# Substitutions in a minibinder against a Halomonadaceae GIY-YIG domain-containing protein

A proline just past the end of a strand was the landmark of this site on the target, a GIY-YIG domain-containing protein from Halomonadaceae. An 83-residue minibinder met it with its third and fourth helices. Every structure and every effect on binding described here was computed, and none was measured.

Target sequence: MALTTTTWYLYLLECRRGTYVGITNDLTKRYQAHRTGKGARYTRAHPPTALLGAQPFPDRATASQAEYRLKQRTPDQKRHWARQWPVEGWHPESE

Starting binder: SEERERLRRRIRRMLEEIIRKRESREEMRRRMRRAMRGMSPREKRILAMVLIELYQEAKAEGDERRARILSYLMEAQPELPGQ

Computed backbone of the complex, before any changes:
């Protein structure tokens, strides 16, 4: 069985209050986890209202390093970053 | 697509220059900022995917130097405006 690489994403959520930074290899699944209160303590208290942006990375390690750096930014800087990484054609639908 | 192939060639040339000149991480960061200047979000997404593809190729070939350089270039992408 050959090694397969899966794309990891650094993403920013709009929440009822503030924003949430995270990484995942499945944007839709992770967004729905946040929506249903199974994602993180912060997003349980402040449910997400939108996925503002997501940047792809080749593996978890590179995504995690970028996550660390993004978390150090101000809310305005995070939102500016997200506008550079729109998620075209993505829908949070769960049926 | 032609757009992706052009960008792949541009990045390969950039890698050759970085290796030849033994550029520092700071110089690599400056190169990436220059390359990204004026890019649309769509173009930035294509660039990100090209960098990922080249990184995976370098890893598959055991080319650790190219992989390390590509990792540094990918790290430069999440920098804020004014980069």
């Amino acid at each position: 069985m050959a090694l397969t690489t899966t794309t990891w994403y650094l993403y920013l959520l709009e929440c009822r209050r503030g924003t949430y930074v995270g990484i995942t290899n499945d944007l839709t699944k992770r967004y729905q986890a946040h929506r249903t209160g199974k994602g993180a303590r912060y997003t349980r208290a402040h449910p997400p209202t939108a996925l503002l942006g997501a940047q792809p990375f080749p593996d978890r390690a590179t995504a995690s390093q970028a996550e660390y750096r993004l978390k150090q930014r101000t809310p305005d800087q995070k939102r500016h970053w997200a506008r550079q990484w729109p998620v075209e054609g993505w829908h949070p639908e769960s049926e | 697509s032609e757009e992706r192939e052009r960008l792949r060639r541009r990045i390969r040339r950039m890698l050759e220059e970085i290796i030849r000149k033994r550029e520092s991480r700071e110089e690599m960061r400056r190169r990436m900022r220059r390359a990204m200047r004026g890019m649309s979000p769509r173009e930035k997404r294509i660039l990100a995917m090209v960098l990922i593809e080249l990184y995976q190729e370098a890893k598959a070939e055991g080319d650790e130097r190219r992989a390390r350089i590509l990792s540094y270039l990918m790290e430069a992408q999440p920098e804020l405006p004014g980069q």

That proline was Pro58, and the target's Pro56 and Phe57 lay on the strand leading to it. The starting binder served as the first running best.

## Leucine in place of Tyr55

Leucine replaced Tyr55, which rested against target Pro58 from the binder's third helix. Predicted affinity was about the same, and the running best stayed. Leucine still touched Pro58, although the pose shifted and binder Lys44 lost its contacts with target Gln84 and Trp85. Covering the proline apparently did not require an aromatic ring.

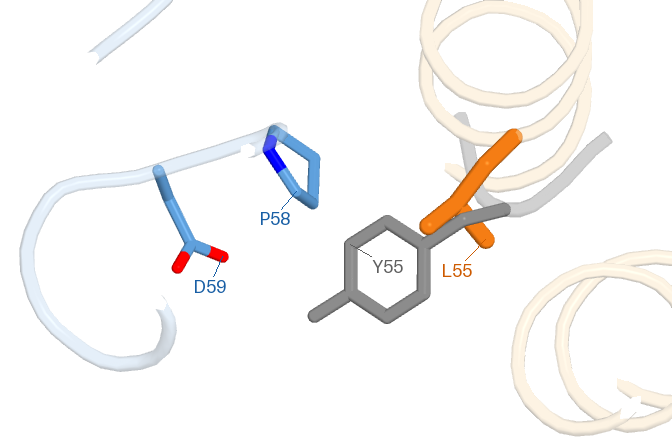
Leucine (orange) in place of binder Tyr55 (gray), with target Pro58 and Asp59 in blue. Dashes in these pictures mark polar contacts in a single prediction; the text counts only contacts that most of the models share.

## Tyrosine in place of Gln56

The binder's Gln56, hydrogen-bonded to target Thr5, became tyrosine. This design ranked lower and was dropped. It could not be placed reliably on the target, so the reason was uncertain, but the long phenolic side chain may have been too large for the space beside Thr5.

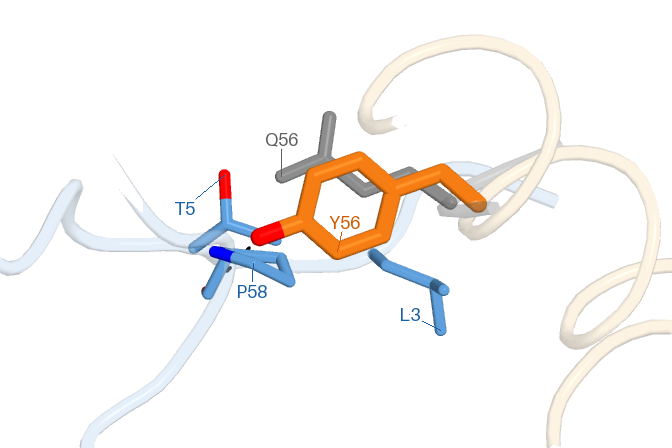
Tyrosine in place of Gln56, with target Leu3, Thr5 and Pro58.

## Valine in place of Ile52

Binder Ile52 lay across target Pro56, Phe57 and Pro58, and was shortened to valine. The design ranked level with the running best and was not adopted. Valine reached the same residues in a shifted pose, while binder Lys44 let go of target Gln84 and Trp85. A smaller branched hydrocarbon seemed sufficient for this nonpolar patch.

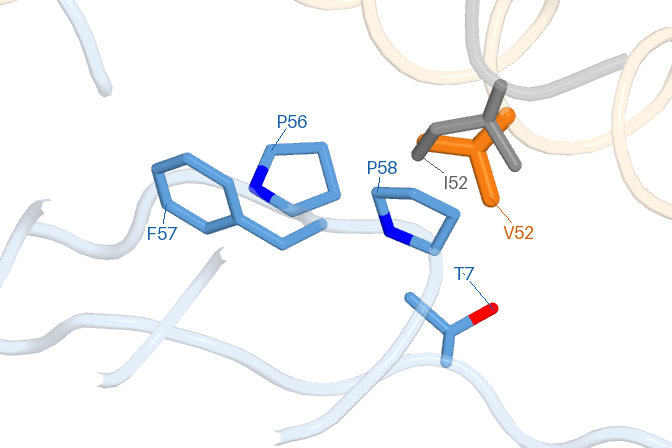
Valine in place of Ile52, with target Thr7, Pro56, Phe57 and Pro58.

## Glutamine in place of Ile52

Glutamine took over from binder Ile52 above the target's Pro56 to Pro58 stretch. The substitution was expected to reduce affinity and was discarded. No dependable pose emerged. Burying an amide against these rings would probably cost it hydrogen bonds to water with little in return.

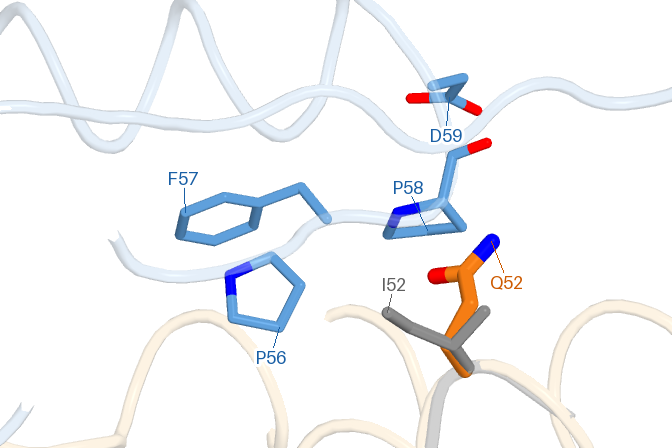
Glutamine in place of Ile52, laid onto the earlier pose, with target Pro56, Phe57, Pro58 and Asp59.

## Glutamate in place of Arg45

Arg45, in the binder's third helix, hydrogen-bonded to the backbone of target Pro86 and was exchanged for glutamate. Predicted affinity fell, so arginine stayed. The modelled complex was too uncertain to interpret. A carboxylate cannot donate a hydrogen bond to a backbone carbonyl as arginine can, which may explain the loss, though the charge reversal could also have mattered.

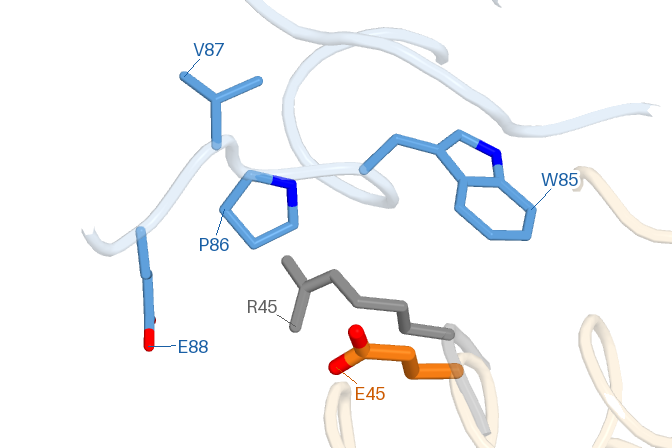
Glutamate in place of Arg45, with target Trp85, Pro86, Val87 and Glu88.

## Histidine in place of Ile52

Histidine was substituted for binder Ile52, the side chain covering target Pro56, Phe57 and Pro58. The design underperformed in silico and was set aside. Its position on the target was unresolved; a flat, polar imidazole was plausibly a poor match for a surface that suited branched hydrocarbons.

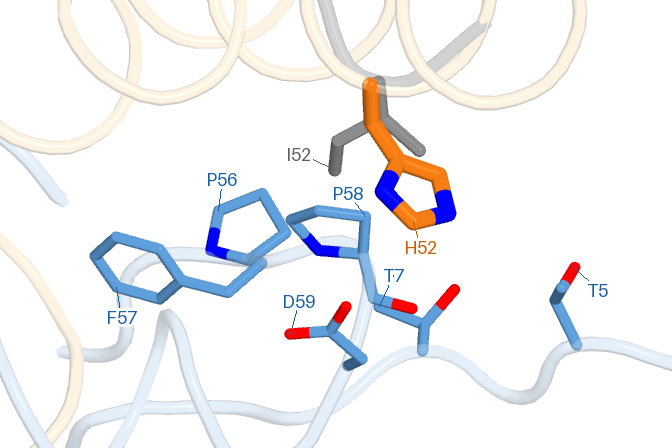
Histidine in place of Ile52, laid onto the earlier pose, with target Thr5, Thr7 and Pro56 through Asp59.

## Glycine in place of Leu80

Leu80, in the binder's C-terminal loop, leaned on target Arg73 and Gln77 and was cut back to glycine. The ranking hardly moved, and leucine was retained. Glycine made no lasting contact, and binder Lys44 came away from target Trp85. The leucine's packing therefore seemed to contribute little in this background.

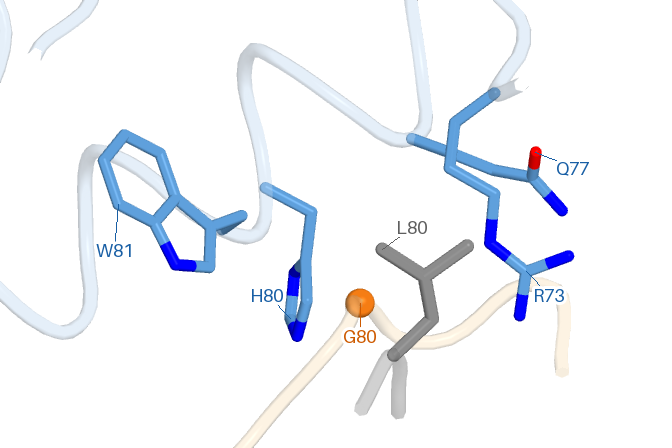
Glycine in place of Leu80, with target Arg73, Gln77, His80 and Trp81.

## Isoleucine in place of Tyr55

Isoleucine replaced the binder's Tyr55 against target Pro58. Predicted affinity held steady, leaving the running best unchanged. The Pro58 contact survived a shift in pose, while the hydrogen bond from binder Lys44 to target Gln84 did not. As with leucine, nonpolar bulk appeared adequate here.

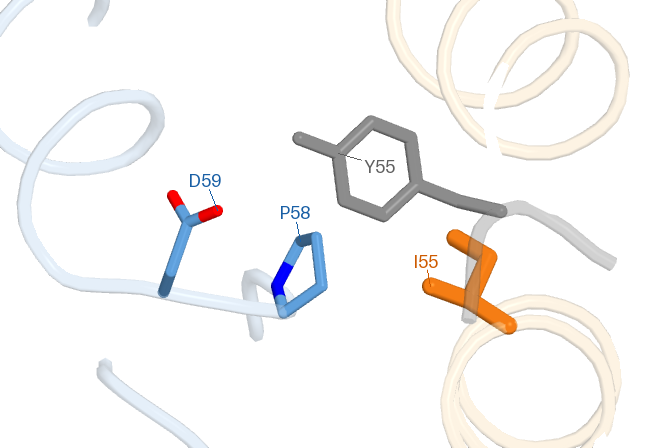
Isoleucine in place of Tyr55, with target Pro58 and Asp59.

## Histidine in place of Gln56

Binder Gln56, the hydrogen-bond partner of target Thr5, was changed to histidine. This design ranked higher and became the running best. The imidazole packed against Thr5 and Pro58. Elsewhere, binder Pro78 met target Gln55, and binder Pro81 gained a backbone hydrogen bond with target Gln77. A compact polar ring probably fitted between the threonine and proline where the larger tyrosine could not.

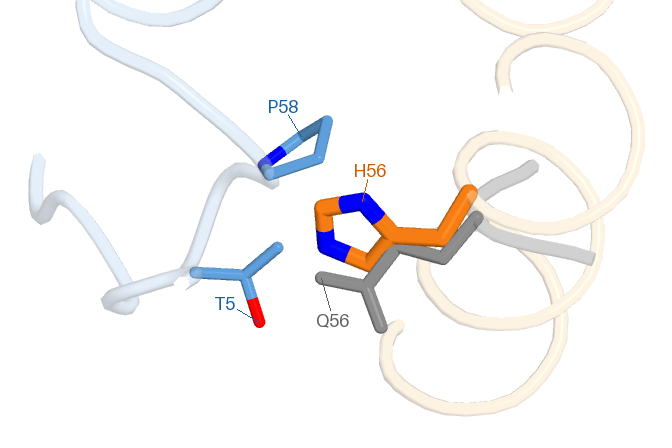
Histidine in place of Gln56, with target Thr5 and Pro58.

## Phenylalanine in place of Glu79

With His56 carried forward, phenylalanine replaced Glu79, a binder loop residue that made backbone hydrogen bonds with target His80 and Gln84. Predicted affinity was essentially unchanged, and the substitution was not kept. The ring settled against target Arg69, Leu70 and Arg73. However, binder Leu80 lost target Arg73 and Trp81, and binder Pro81 lost its bond to target Gln77, suggesting that new contacts merely offset old ones.

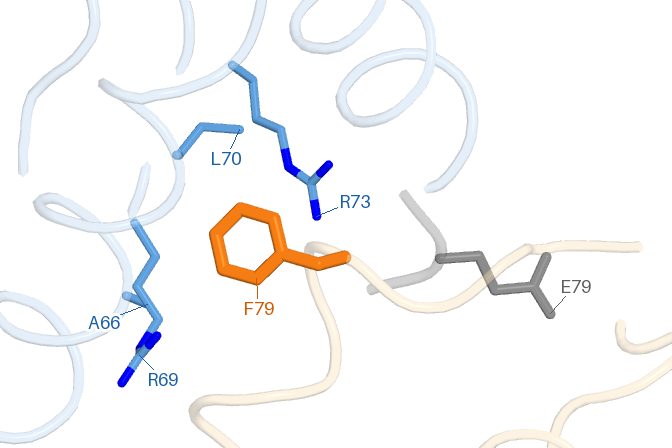
Phenylalanine in place of Glu79, with the old binder laid onto the new pose beside target Ala66, Arg69, Leu70 and Arg73.

## Histidine in place of Tyr55

In the running best, binder Tyr55 touched target Pro58, Asp59 and Thr62 and hydrogen-bonded to Asp59. With histidine in its place, the design ranked lower, so tyrosine remained. Only the Pro58 contact persisted. Histidine perhaps offered neither tyrosine's reach nor the hydrophobicity of leucine and isoleucine, though those had been tested on the starting binder.

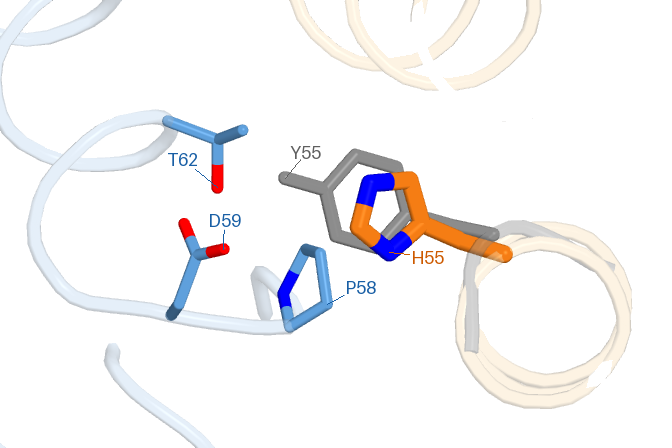
Histidine in place of Tyr55, with target Pro58, Asp59 and Thr62.

## Glutamine in place of Glu79

Glutamine removed the charge of binder Glu79, which had backbone hydrogen bonds with target His80 and Gln84. The design underperformed in silico and was dropped. Glutamine hydrogen-bonded to target Gln55, while binder Pro78 lost its contact with that residue. The new bond may have drawn the loop into a less favorable arrangement.

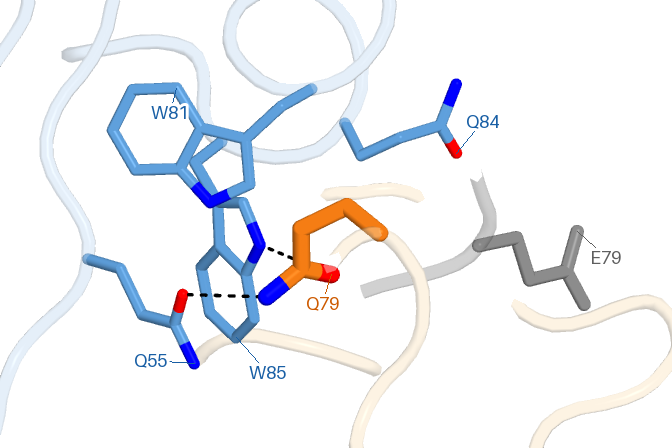
Glutamine in place of Glu79, with target Gln55, Trp81, Gln84 and Trp85.

## Methionine in place of Ile52

Binder Ile52, still seated on target Pro56, Phe57 and Pro58, became methionine. Predicted affinity fell sharply, and isoleucine stayed. No trustworthy pose was found. Since methionine is also nonpolar, shape was the likely issue: of the residues tried here, only the compact, beta-branched isoleucine and valine were tolerated.

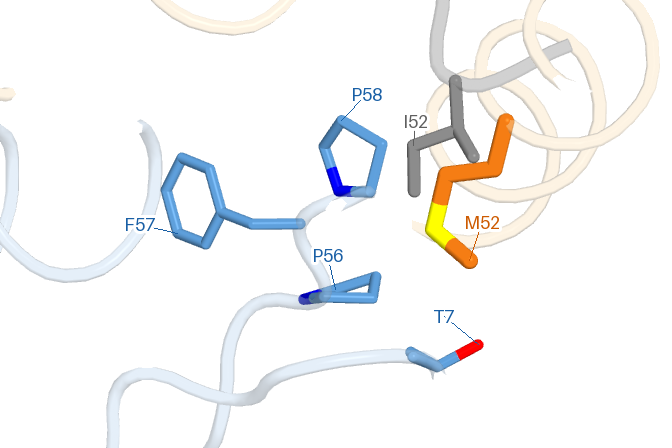
Methionine in place of Ile52, with target Thr7, Pro56, Phe57 and Pro58.

## Tryptophan in place of Glu75

Glu75, in the binder's fourth helix, formed a salt bridge with target Arg69 and was replaced by tryptophan. The substitution was expected to enhance affinity greatly, and this design became the running best. The indole lay along a target helix, on Ala66, Arg69 and Leu70, while binder Pro78 and Leu80 parted from target Gln55 and Trp81, respectively. Covering that largely nonpolar surface was probably worth more than a salt bridge competing with water.

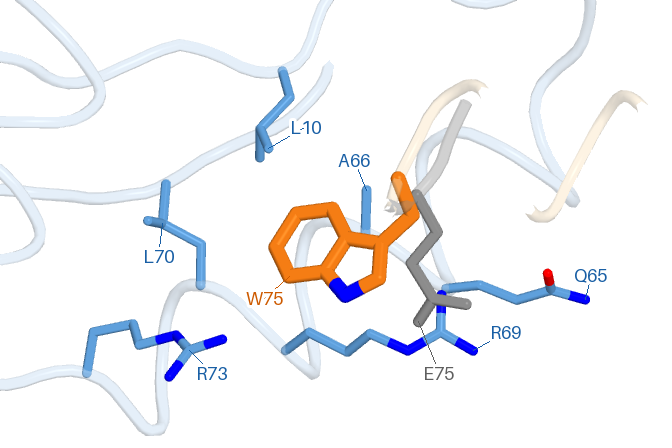
Tryptophan in place of Glu75, with target Leu10, Gln65, Ala66, Arg69, Leu70 and Arg73.

## Threonine in place of Glu79

In the binder carrying His56 and Trp75, Glu79 only grazed target His80. Threonine in its place ranked lower and was not retained. It hydrogen-bonded to target Gln55 and Trp85 and rested against Gln84 and Trp85, while binder Trp75 reached target Gln65. Binder Lys44 lost target Trp85, however, and binder Met74 lost a backbone hydrogen bond with target Gln55. As with glutamine, engaging Gln55 may have disturbed the neighbors, but the contacts alone did not explain the result.

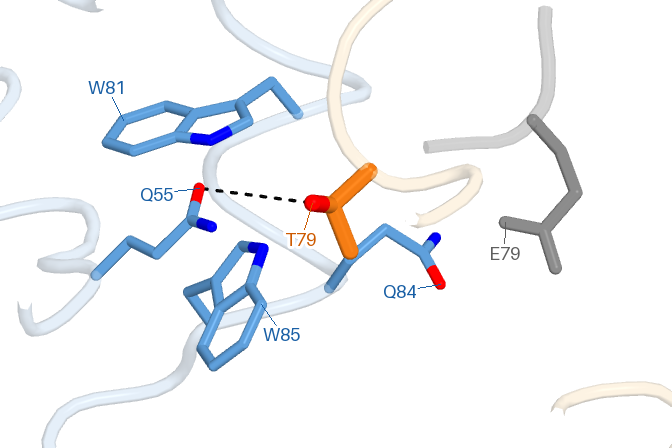
Threonine in place of Glu79, with the old binder laid onto the new pose beside target Gln55, Trp81, Gln84 and Trp85.

## Methionine in place of Pro78

Methionine replaced Pro78, a residue of the binder's fourth helix that by then had no consistent target contact. Predicted affinity rose steeply, making this design the running best. Methionine reached target Phe57 and Ala66. Binder Trp75 added packing against target Thr62 and Gln65 and a hydrogen bond to the Thr62 backbone, while binder Lys44 and Pro81 lost target Trp85 and His80, respectively. The flexible side chain likely filled a nonpolar gap between the target's strand and helix, and removing proline may also have steadied the binder's helix.

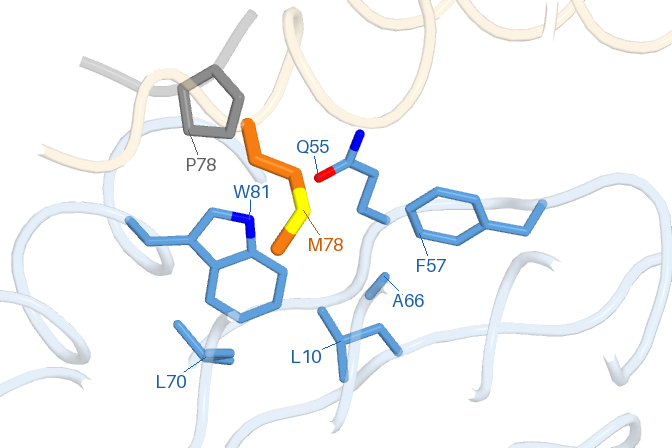
Methionine in place of Pro78, with target Leu10, Gln55, Phe57, Ala66, Leu70 and Trp81.

## The resulting binder and the target's preferences

The best design overall carried histidine in place of Gln56, tryptophan in place of Glu75 and methionine in place of Pro78. It far outperformed the starting binder in silico, and its interface was predicted with confidence.

Final binder: SEERERLRRRIRRMLEEIIRKRESREEMRRRMRRAMRGMSPREKRILAMVLIELYHEAKAEGDERRARILSYLMWAQMELPGQ

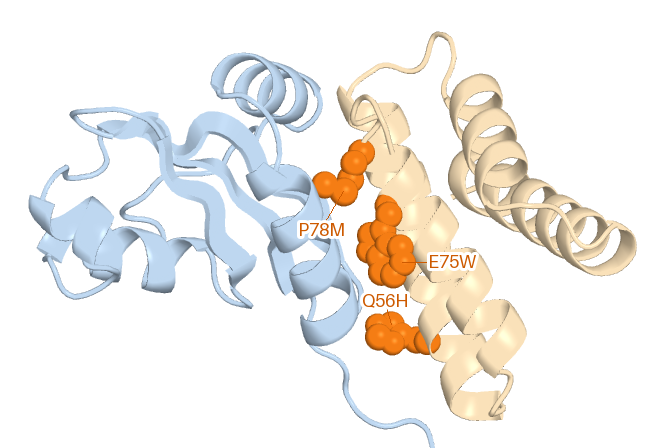
The whole final complex, with the target in pale blue, the binder in pale orange and the substituted His56, Trp75 and Met78 as orange spheres.

On the binder's third helix, the predictions favored a close fit around target Pro56 to Pro58. That meant a beta-branched hydrocarbon at position 52, tyrosine at 55 (or an aliphatic residue, in the starting background), and histidine at 56 beside target Thr5. Arginine at 45 supplied hydrogen bonds to the target backbone at Ala54 and Pro86. The largest predicted gains came on the fourth helix, from a broad aromatic at 75 along target Thr62 to Arg69 and a flexible nonpolar side chain at 78 against target Phe57 and Ala66.

The predictions disfavored polar or long side chains at binder position 52, glutamate at 45, histidine at 55, tyrosine at 56, and glutamine or threonine at 79. In the binder's C-terminal loop, new contacts came at the expense of existing ones and brought no predicted gain.